# Substitutions in a nanobody against a Nocardia helix-turn-helix protein

The target was a Cro/C1-type helix-turn-helix DNA-binding domain-containing protein from Nocardia, possibly represented here by just one domain. The site comprised parts of its helices and the adjoining loops, and the binder was a 118-residue nanobody.

Target sequence: MVLRMDHLDEMVAKRVQHVLAKRGVALNDLVKHTGMPAAVLRRRLAAQGSFTLCELARIAAFAGCRTAELIPQTGRR

Starting nanobody: QVQLVESGGGLVQPGGSLRLSCVASGFTVSSSAMNWFRQAPGKEREFVAGVIAGSDILYYADSVKGRFTVSRDDAKNTVYLQMNSLKPEDTGVYYCKRERFRGGPGLWGQGTQVTVSS

Residues are numbered sequentially along each chain, without an antibody numbering scheme. The nanobody's CDR2 lay along the target from Lys14 to Leu27 and reached Arg42, while CDR3 met Lys22, Arg23, Val25 and the stretch from Ala61 to Gly64. All structures and effects on binding came from computational prediction, and none was measured.

## Trial 1: Y59L

Y59L in CDR2 probably made a better binder than the starting design, according to the prediction. Tyrosine had packed against the target's Lys14, Gln17, His18 and Ala21 and hydrogen-bonded to His18. Leucine kept the packing on the last three but gave up Lys14 and the hydrogen bond, while binder Ile57 eased away from target Leu27.

The lost contacts did not explain the gain, though a compact hydrophobic side chain may have fitted this helix face more comfortably. The variant became the current lead.

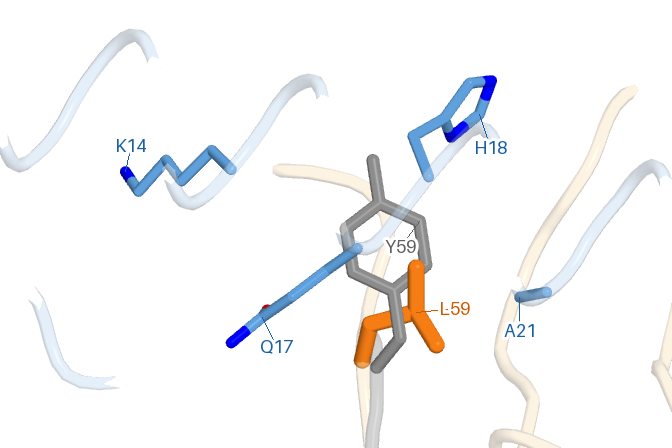
Y59L, with the old side chain in gray, the new one in orange, and target Lys14, Gln17, His18 and Ala21 in blue. These views use one predicted model apiece and draw its polar contacts as dashes; the description keeps to bonds found in a majority of the models.

## Trial 2: R100K

Predicted binding after R100K remained comparable to that of the current lead. Both side chains at this CDR3 position only grazed the target's Arg23 and Gly24. Exchanging one long, positive residue for another at the fringe of the interface presumably altered little, and arginine was retained.

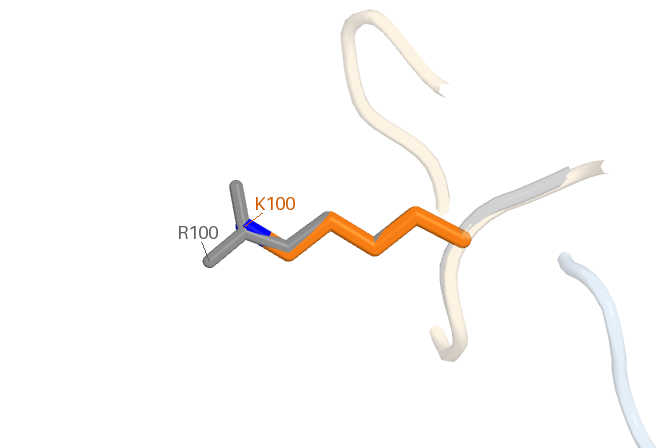
R100K, with no target residue near enough to be drawn.

## Trial 3: R102H

I'd call R102H a loss for predicted binding. In CDR3, Arg102 had made a backbone-to-backbone hydrogen bond with target Arg23, hydrogen-bonded to the backbones of Ala61 and Phe62, and packed on Ala63 and Gly64. Histidine preserved everything except the bond to Ala61.

Carbonyls at the end of a helix suit a positive group with several hydrogen-bond donors, a role the shorter, mostly neutral histidine probably filled only in part. Arginine stayed.

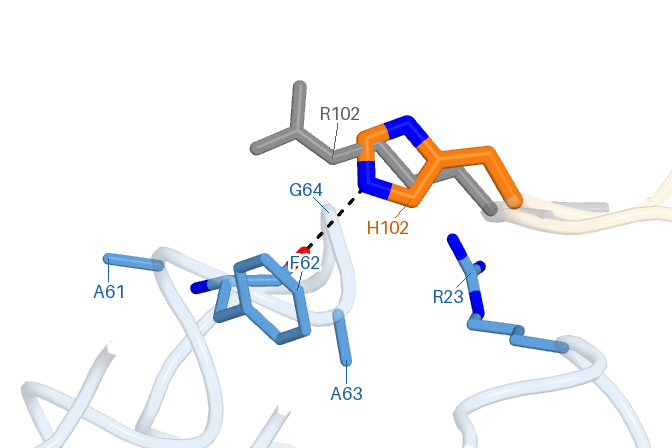
R102H beside target Arg23, Ala61, Phe62, Ala63 and Gly64.

## Trial 4: F101D

Consider F101D, which sharply lowered the computed affinity relative to the current lead. The ring of binder Phe101, in CDR3, had rested on the target's Val25 and Phe62. With aspartate, the complex could no longer be modelled with confidence. A small charged group was probably a poor partner for these two hydrophobic residues, and the substitution was discarded.

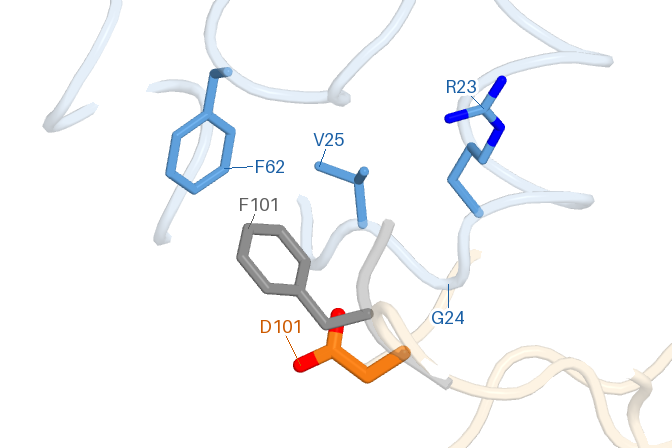
F101D with target Arg23, Gly24, Val25 and Phe62.

## Trial 5: I57P

I57P appeared to impair predicted binding severely. In the current lead, this CDR2 isoleucine only brushed the target's Gln17, Leu27 and Leu45, yet the proline variant had no reliable placement on the target.

Such light contacts hardly accounted for so large an effect. Proline restricts the backbone and lacks an amide hydrogen, so it may have distorted CDR2. Isoleucine was kept.

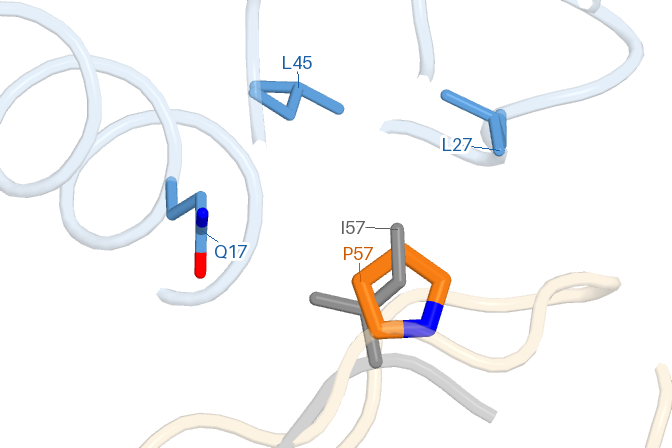
I57P near target Gln17, Leu27 and Leu45.

## Trial 6: E99Y

E99Y probably made a much worse binder, judging by the model. Glu99 in CDR3 had packed against target Lys22, and with tyrosine no dependable complex emerged. Although no salt bridge was assigned to the pair, a negative charge may have suited the neighborhood of that lysine, or the ring may simply have been too bulky. The current lead was unchanged.

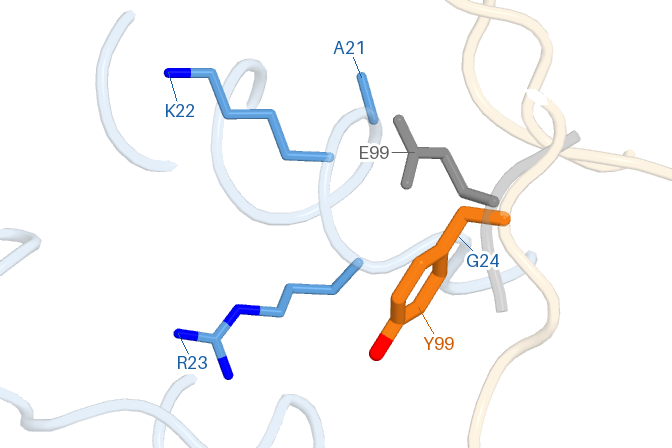
E99Y with target Ala21, Lys22, Arg23 and Gly24.

## Trial 7: F101S

Modelled binding deteriorated greatly after F101S. The phenylalanine's packing on target Val25 and Phe62 was again at stake, and again the nanobody could not be placed confidently. Because serine is uncharged, aspartate's charge was unlikely to be the whole explanation for the earlier result. Both variants had removed a large hydrophobic surface, and Phe101 remained in place.

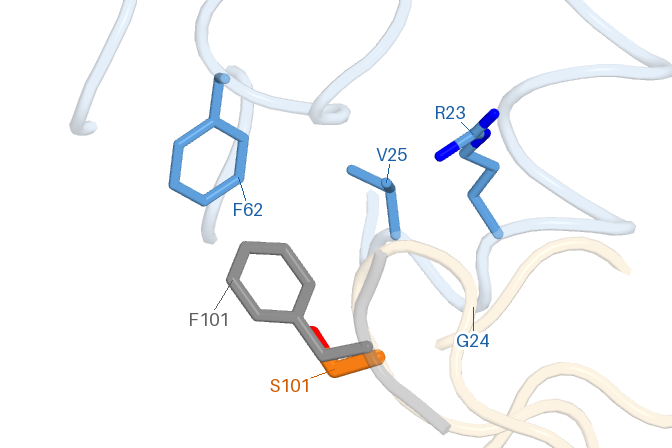
F101S with target Arg23, Gly24, Val25 and Phe62.

## Trial 8: G54K

I'd count G54K as a heavy loss in predicted affinity. Gly54 in CDR2 had scarcely touched target Leu27. Lysine added packing on the target's Ala26 and Asn28, but binder Leu59 lost its contact with target His18.

That distant change suggested that accommodating the side chain had shifted the loop or the whole nanobody. New local contacts evidently did not ensure a better interface, and glycine was retained.

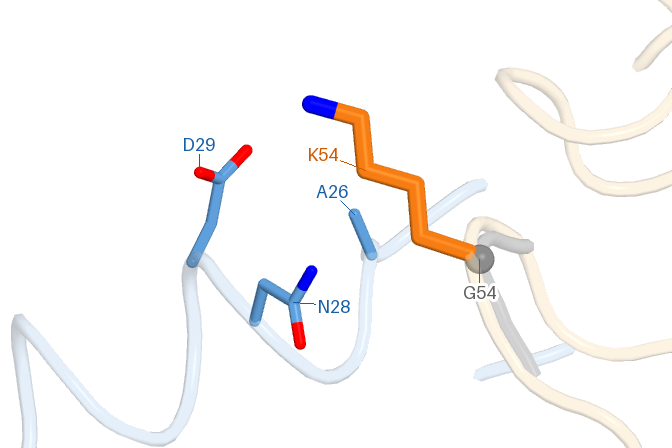
G54K beside target Ala26, Asn28 and Asp29.

## Trial 9: I52E

With I52E, the expected affinity fell far below that of the current lead. Ile52 in CDR2 had packed against the target's Gln17, Leu20 and Ala21, whereas glutamate left the binding arrangement uncertain. Pressing a carboxylate onto this largely nonpolar patch would probably have cost it its surrounding water without supplying a charged partner. The substitution was dropped.

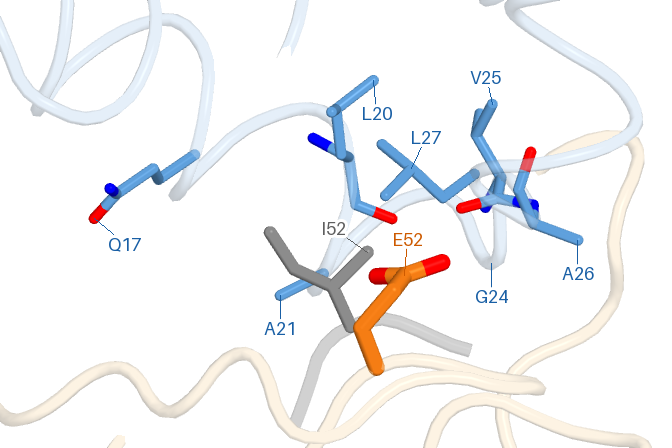
I52E overlaid on the earlier design's pose, with target residues including Gln17, Leu20, Ala21 and Leu27.

## Trial 10: G103P

G103P appeared to weaken binding greatly in the model. Gly103 in CDR3 had made only glancing contact with target Lys22 and Arg23, and proline made no consistent contact. More tellingly, the neighboring binder Arg102 lost its hydrogen bonds to the backbones of target Arg23, Ala61 and Phe62.

Glycine probably permitted a loop shape that positioned the arginine, so it mattered despite touching little itself. It was kept.

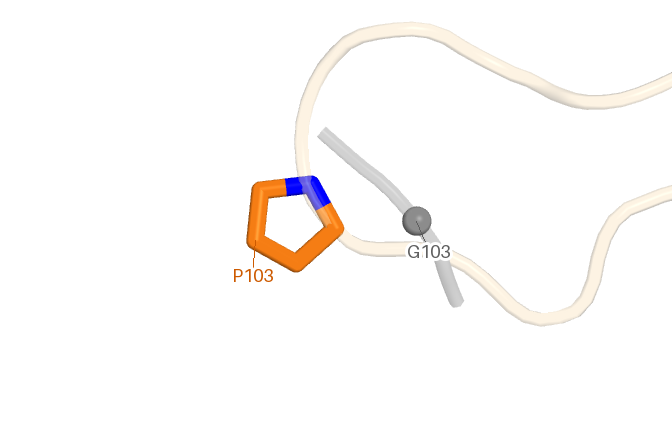
G103P with the earlier binder overlaid on the new pose and no target residue close enough to show.

## Trial 11: A53L

A53L probably gave a better binder, by the computed comparison. Like alanine, leucine at this CDR2 position packed on target Ala26 and made a backbone-to-backbone hydrogen bond with Leu27. Next door, binder Ile52 exchanged its packing on target Ala21 for packing on Leu27.

The larger side chain may have covered Ala26 more fully or settled CDR2 into a better fit, although the contacts could not separate these explanations. The variant, carrying both Y59L and A53L, became the current lead.

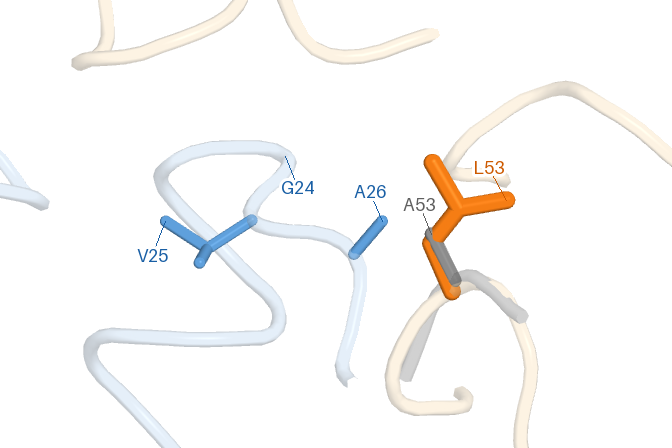
A53L against target Gly24, Val25 and Ala26.

## Trial 12: L59I

After L59I, predicted binding stayed about level with the current lead. Isoleucine maintained the packing on the target's Gln17 and His18 but lost the contact with Ala21. That contact seemed dispensable when the side chain remained similar in size and hydrophobicity. With no clear gain, leucine was carried forward.

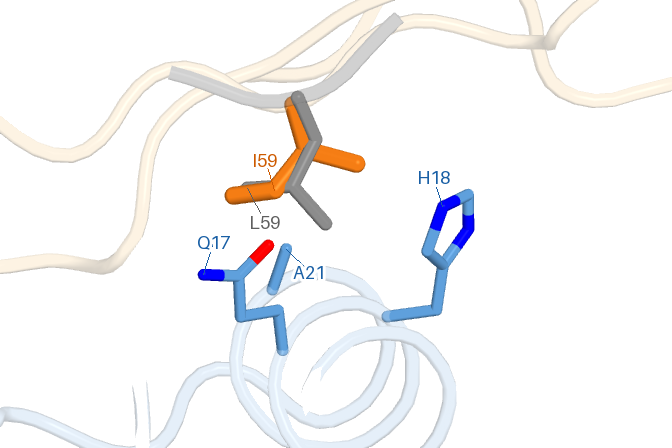
L59I with target Gln17, His18 and Ala21.

## Trial 13: G103R

I'd call G103R a setback for modelled binding. Glycine's faint contacts with target Lys22 and Arg23 gave way to an arginine with no stable partner. Binder Phe101 gained packing on target Arg23, Gly24 and Ala63, but binder Arg102 lost its hydrogen bonds to target Arg23 and Ala61.

As with proline, replacing the glycine seemed to rearrange CDR3 at the expense of Arg102, and the extra packing did not compensate. The substitution was not adopted.

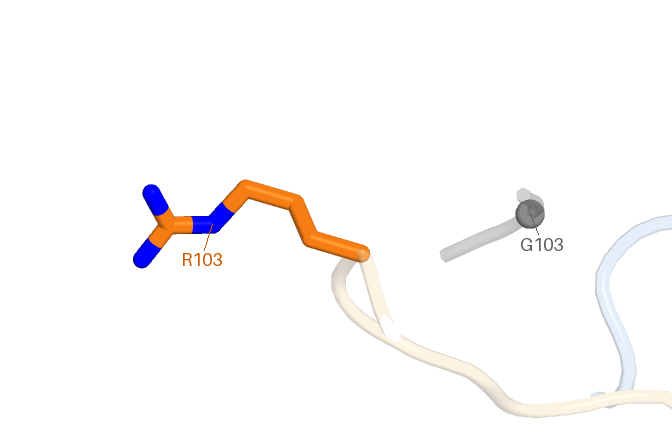
G103R with the earlier binder overlaid on the new pose and no target residue within drawing range.

## Trial 14: L53D

Consider L53D, for which the predicted affinity dropped steeply. Leucine had packed on target Ala26 while its backbone bonded to Leu27, but aspartate yielded no trustworthy model of the complex. Small size alone was an unlikely cause, since alanine had supported both contacts. More probably, a charge was unwelcome against this nonpolar stretch of target loop. Leucine stayed.

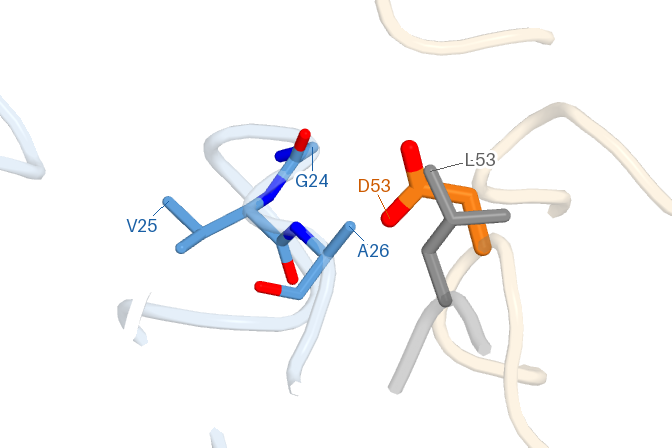
L53D overlaid on the earlier design's pose, beside target Gly24, Val25 and Ala26.

## Trial 15: R102G

R102G appeared to do great harm to predicted binding. Glycine retained both hydrogen bonds that the binder's backbone made here with target Arg23. It lost the bonds to Ala61 and Phe62, along with the packing on Ala63 and Gly64.

Backbone bonding was apparently insufficient on its own. The result fitted the milder penalty for histidine, which had kept most of those other contacts, and arginine was retained.

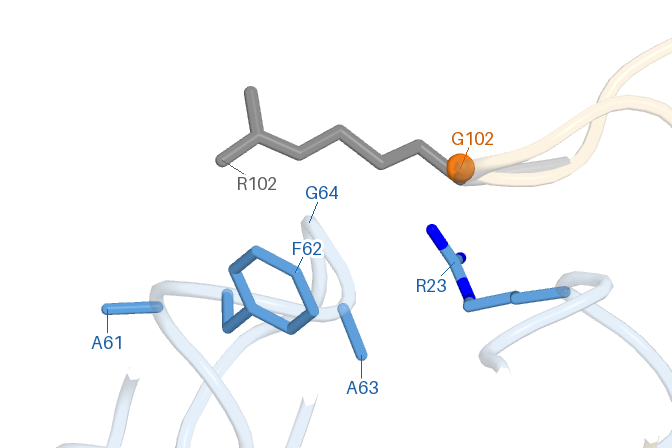
R102G with target Arg23, Ala61, Phe62, Ala63 and Gly64.

## Trial 16: L59S

The prediction marked L59S as a probably worse binder. Of leucine's three partners on the target, serine reached only Gln17, leaving His18 and Ala21 behind. Binder Ile52 also lost its packing on target Leu27.

Taken with tyrosine and isoleucine, this suggested that the position suited a medium-sized aliphatic side chain, with serine too small or too polar. Leucine remained.

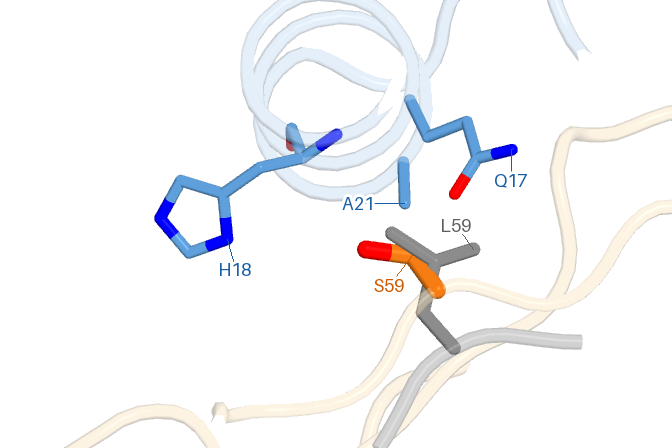
L59S with target Gln17, His18 and Ala21.

## Trial 17: L53I

Computed binding declined after L53I. Isoleucine kept the packing on target Ala26 and the backbone bond to Leu27, and added a contact with Gly24. Binder Ile57 gained packing on target Leu45, while binder Ile52 moved from target Leu27 back to Ala21.

That move reversed the shift seen with A53L. Branching close to the backbone may have prevented the CDR2 arrangement that leucine allowed, so hydrophobicity alone did not seem enough. The current lead stood.

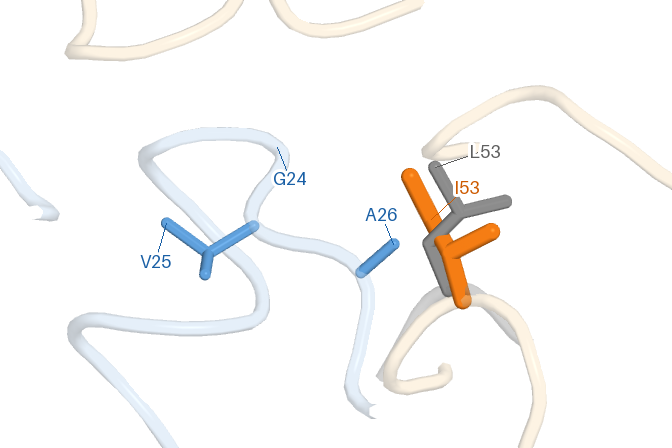
L53I against target Gly24, Val25 and Ala26.

## Trial 18: R102E

I'd rate R102E a major loss for predicted binding. Arginine had engaged target Arg23 and the whole stretch from Ala61 to Gly64, whereas glutamate held no lasting contact with the target. A carboxylate cannot donate hydrogen bonds to backbone carbonyls and would probably be repelled by them. The substitution was rejected.

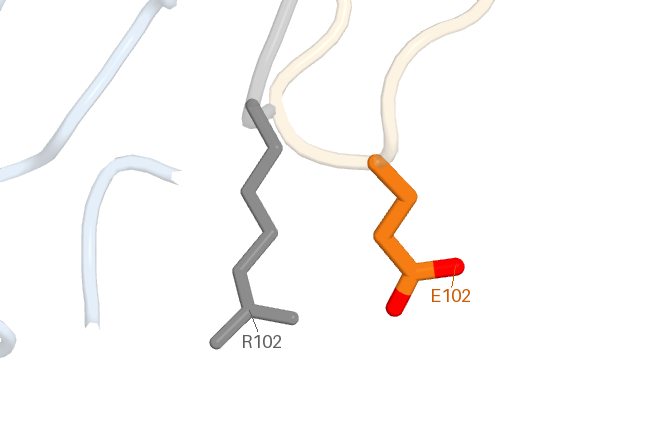
R102E with the earlier binder overlaid on the new pose and no target residue near enough to appear.

## The final design and what the target wants

The best design overall combined Y59L and A53L. It was predicted to bind far better than the starting nanobody, with a confidently modelled interface.

Final nanobody: QVQLVESGGGLVQPGGSLRLSCVASGFTVSSSAMNWFRQAPGKEREFVAGVILGSDILLYADSVKGRFTVSRDDAKNTVYLQMNSLKPEDTGVYYCKRERFRGGPGLWGQGTQVTVSS

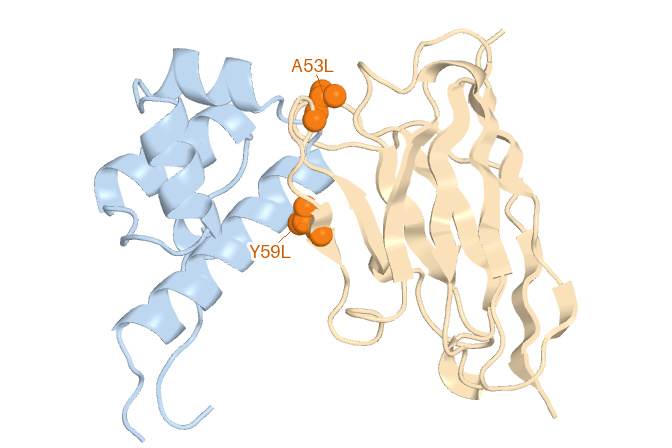
The final complex, with the target in pale blue, the binder in pale orange and the side chains that differ from the start as orange spheres.

The predictions favored aliphatic side chains in CDR2. Binder Ile52 packed on target Gln17, Leu20 and Leu27, leucine was the best residue tried at position 53 against target Ala26, and either leucine or isoleucine suited position 59 against target Gln17 and His18.

In CDR3, they favored the large hydrophobic Phe101 on target Val25 and Phe62, and Arg102, with its reach and hydrogen-bond donors, at the backbone of target Ala61 and Phe62. Glutamate was preferred to tyrosine at position 99, beside target Lys22, while position 100 accepted either arginine or lysine. Salt bridges from binder Asp56 to target Arg42 and from binder Asp62 to target Lys14 persisted, but their importance was not tested.

The predictions argued against acidic residues at binder positions 52, 53, 101 and 102, serine at 59 or 101, and proline at 57. They also favored keeping Gly54 and Gly103, which scarcely touched the target but probably let their loops present the residues that carried the interface.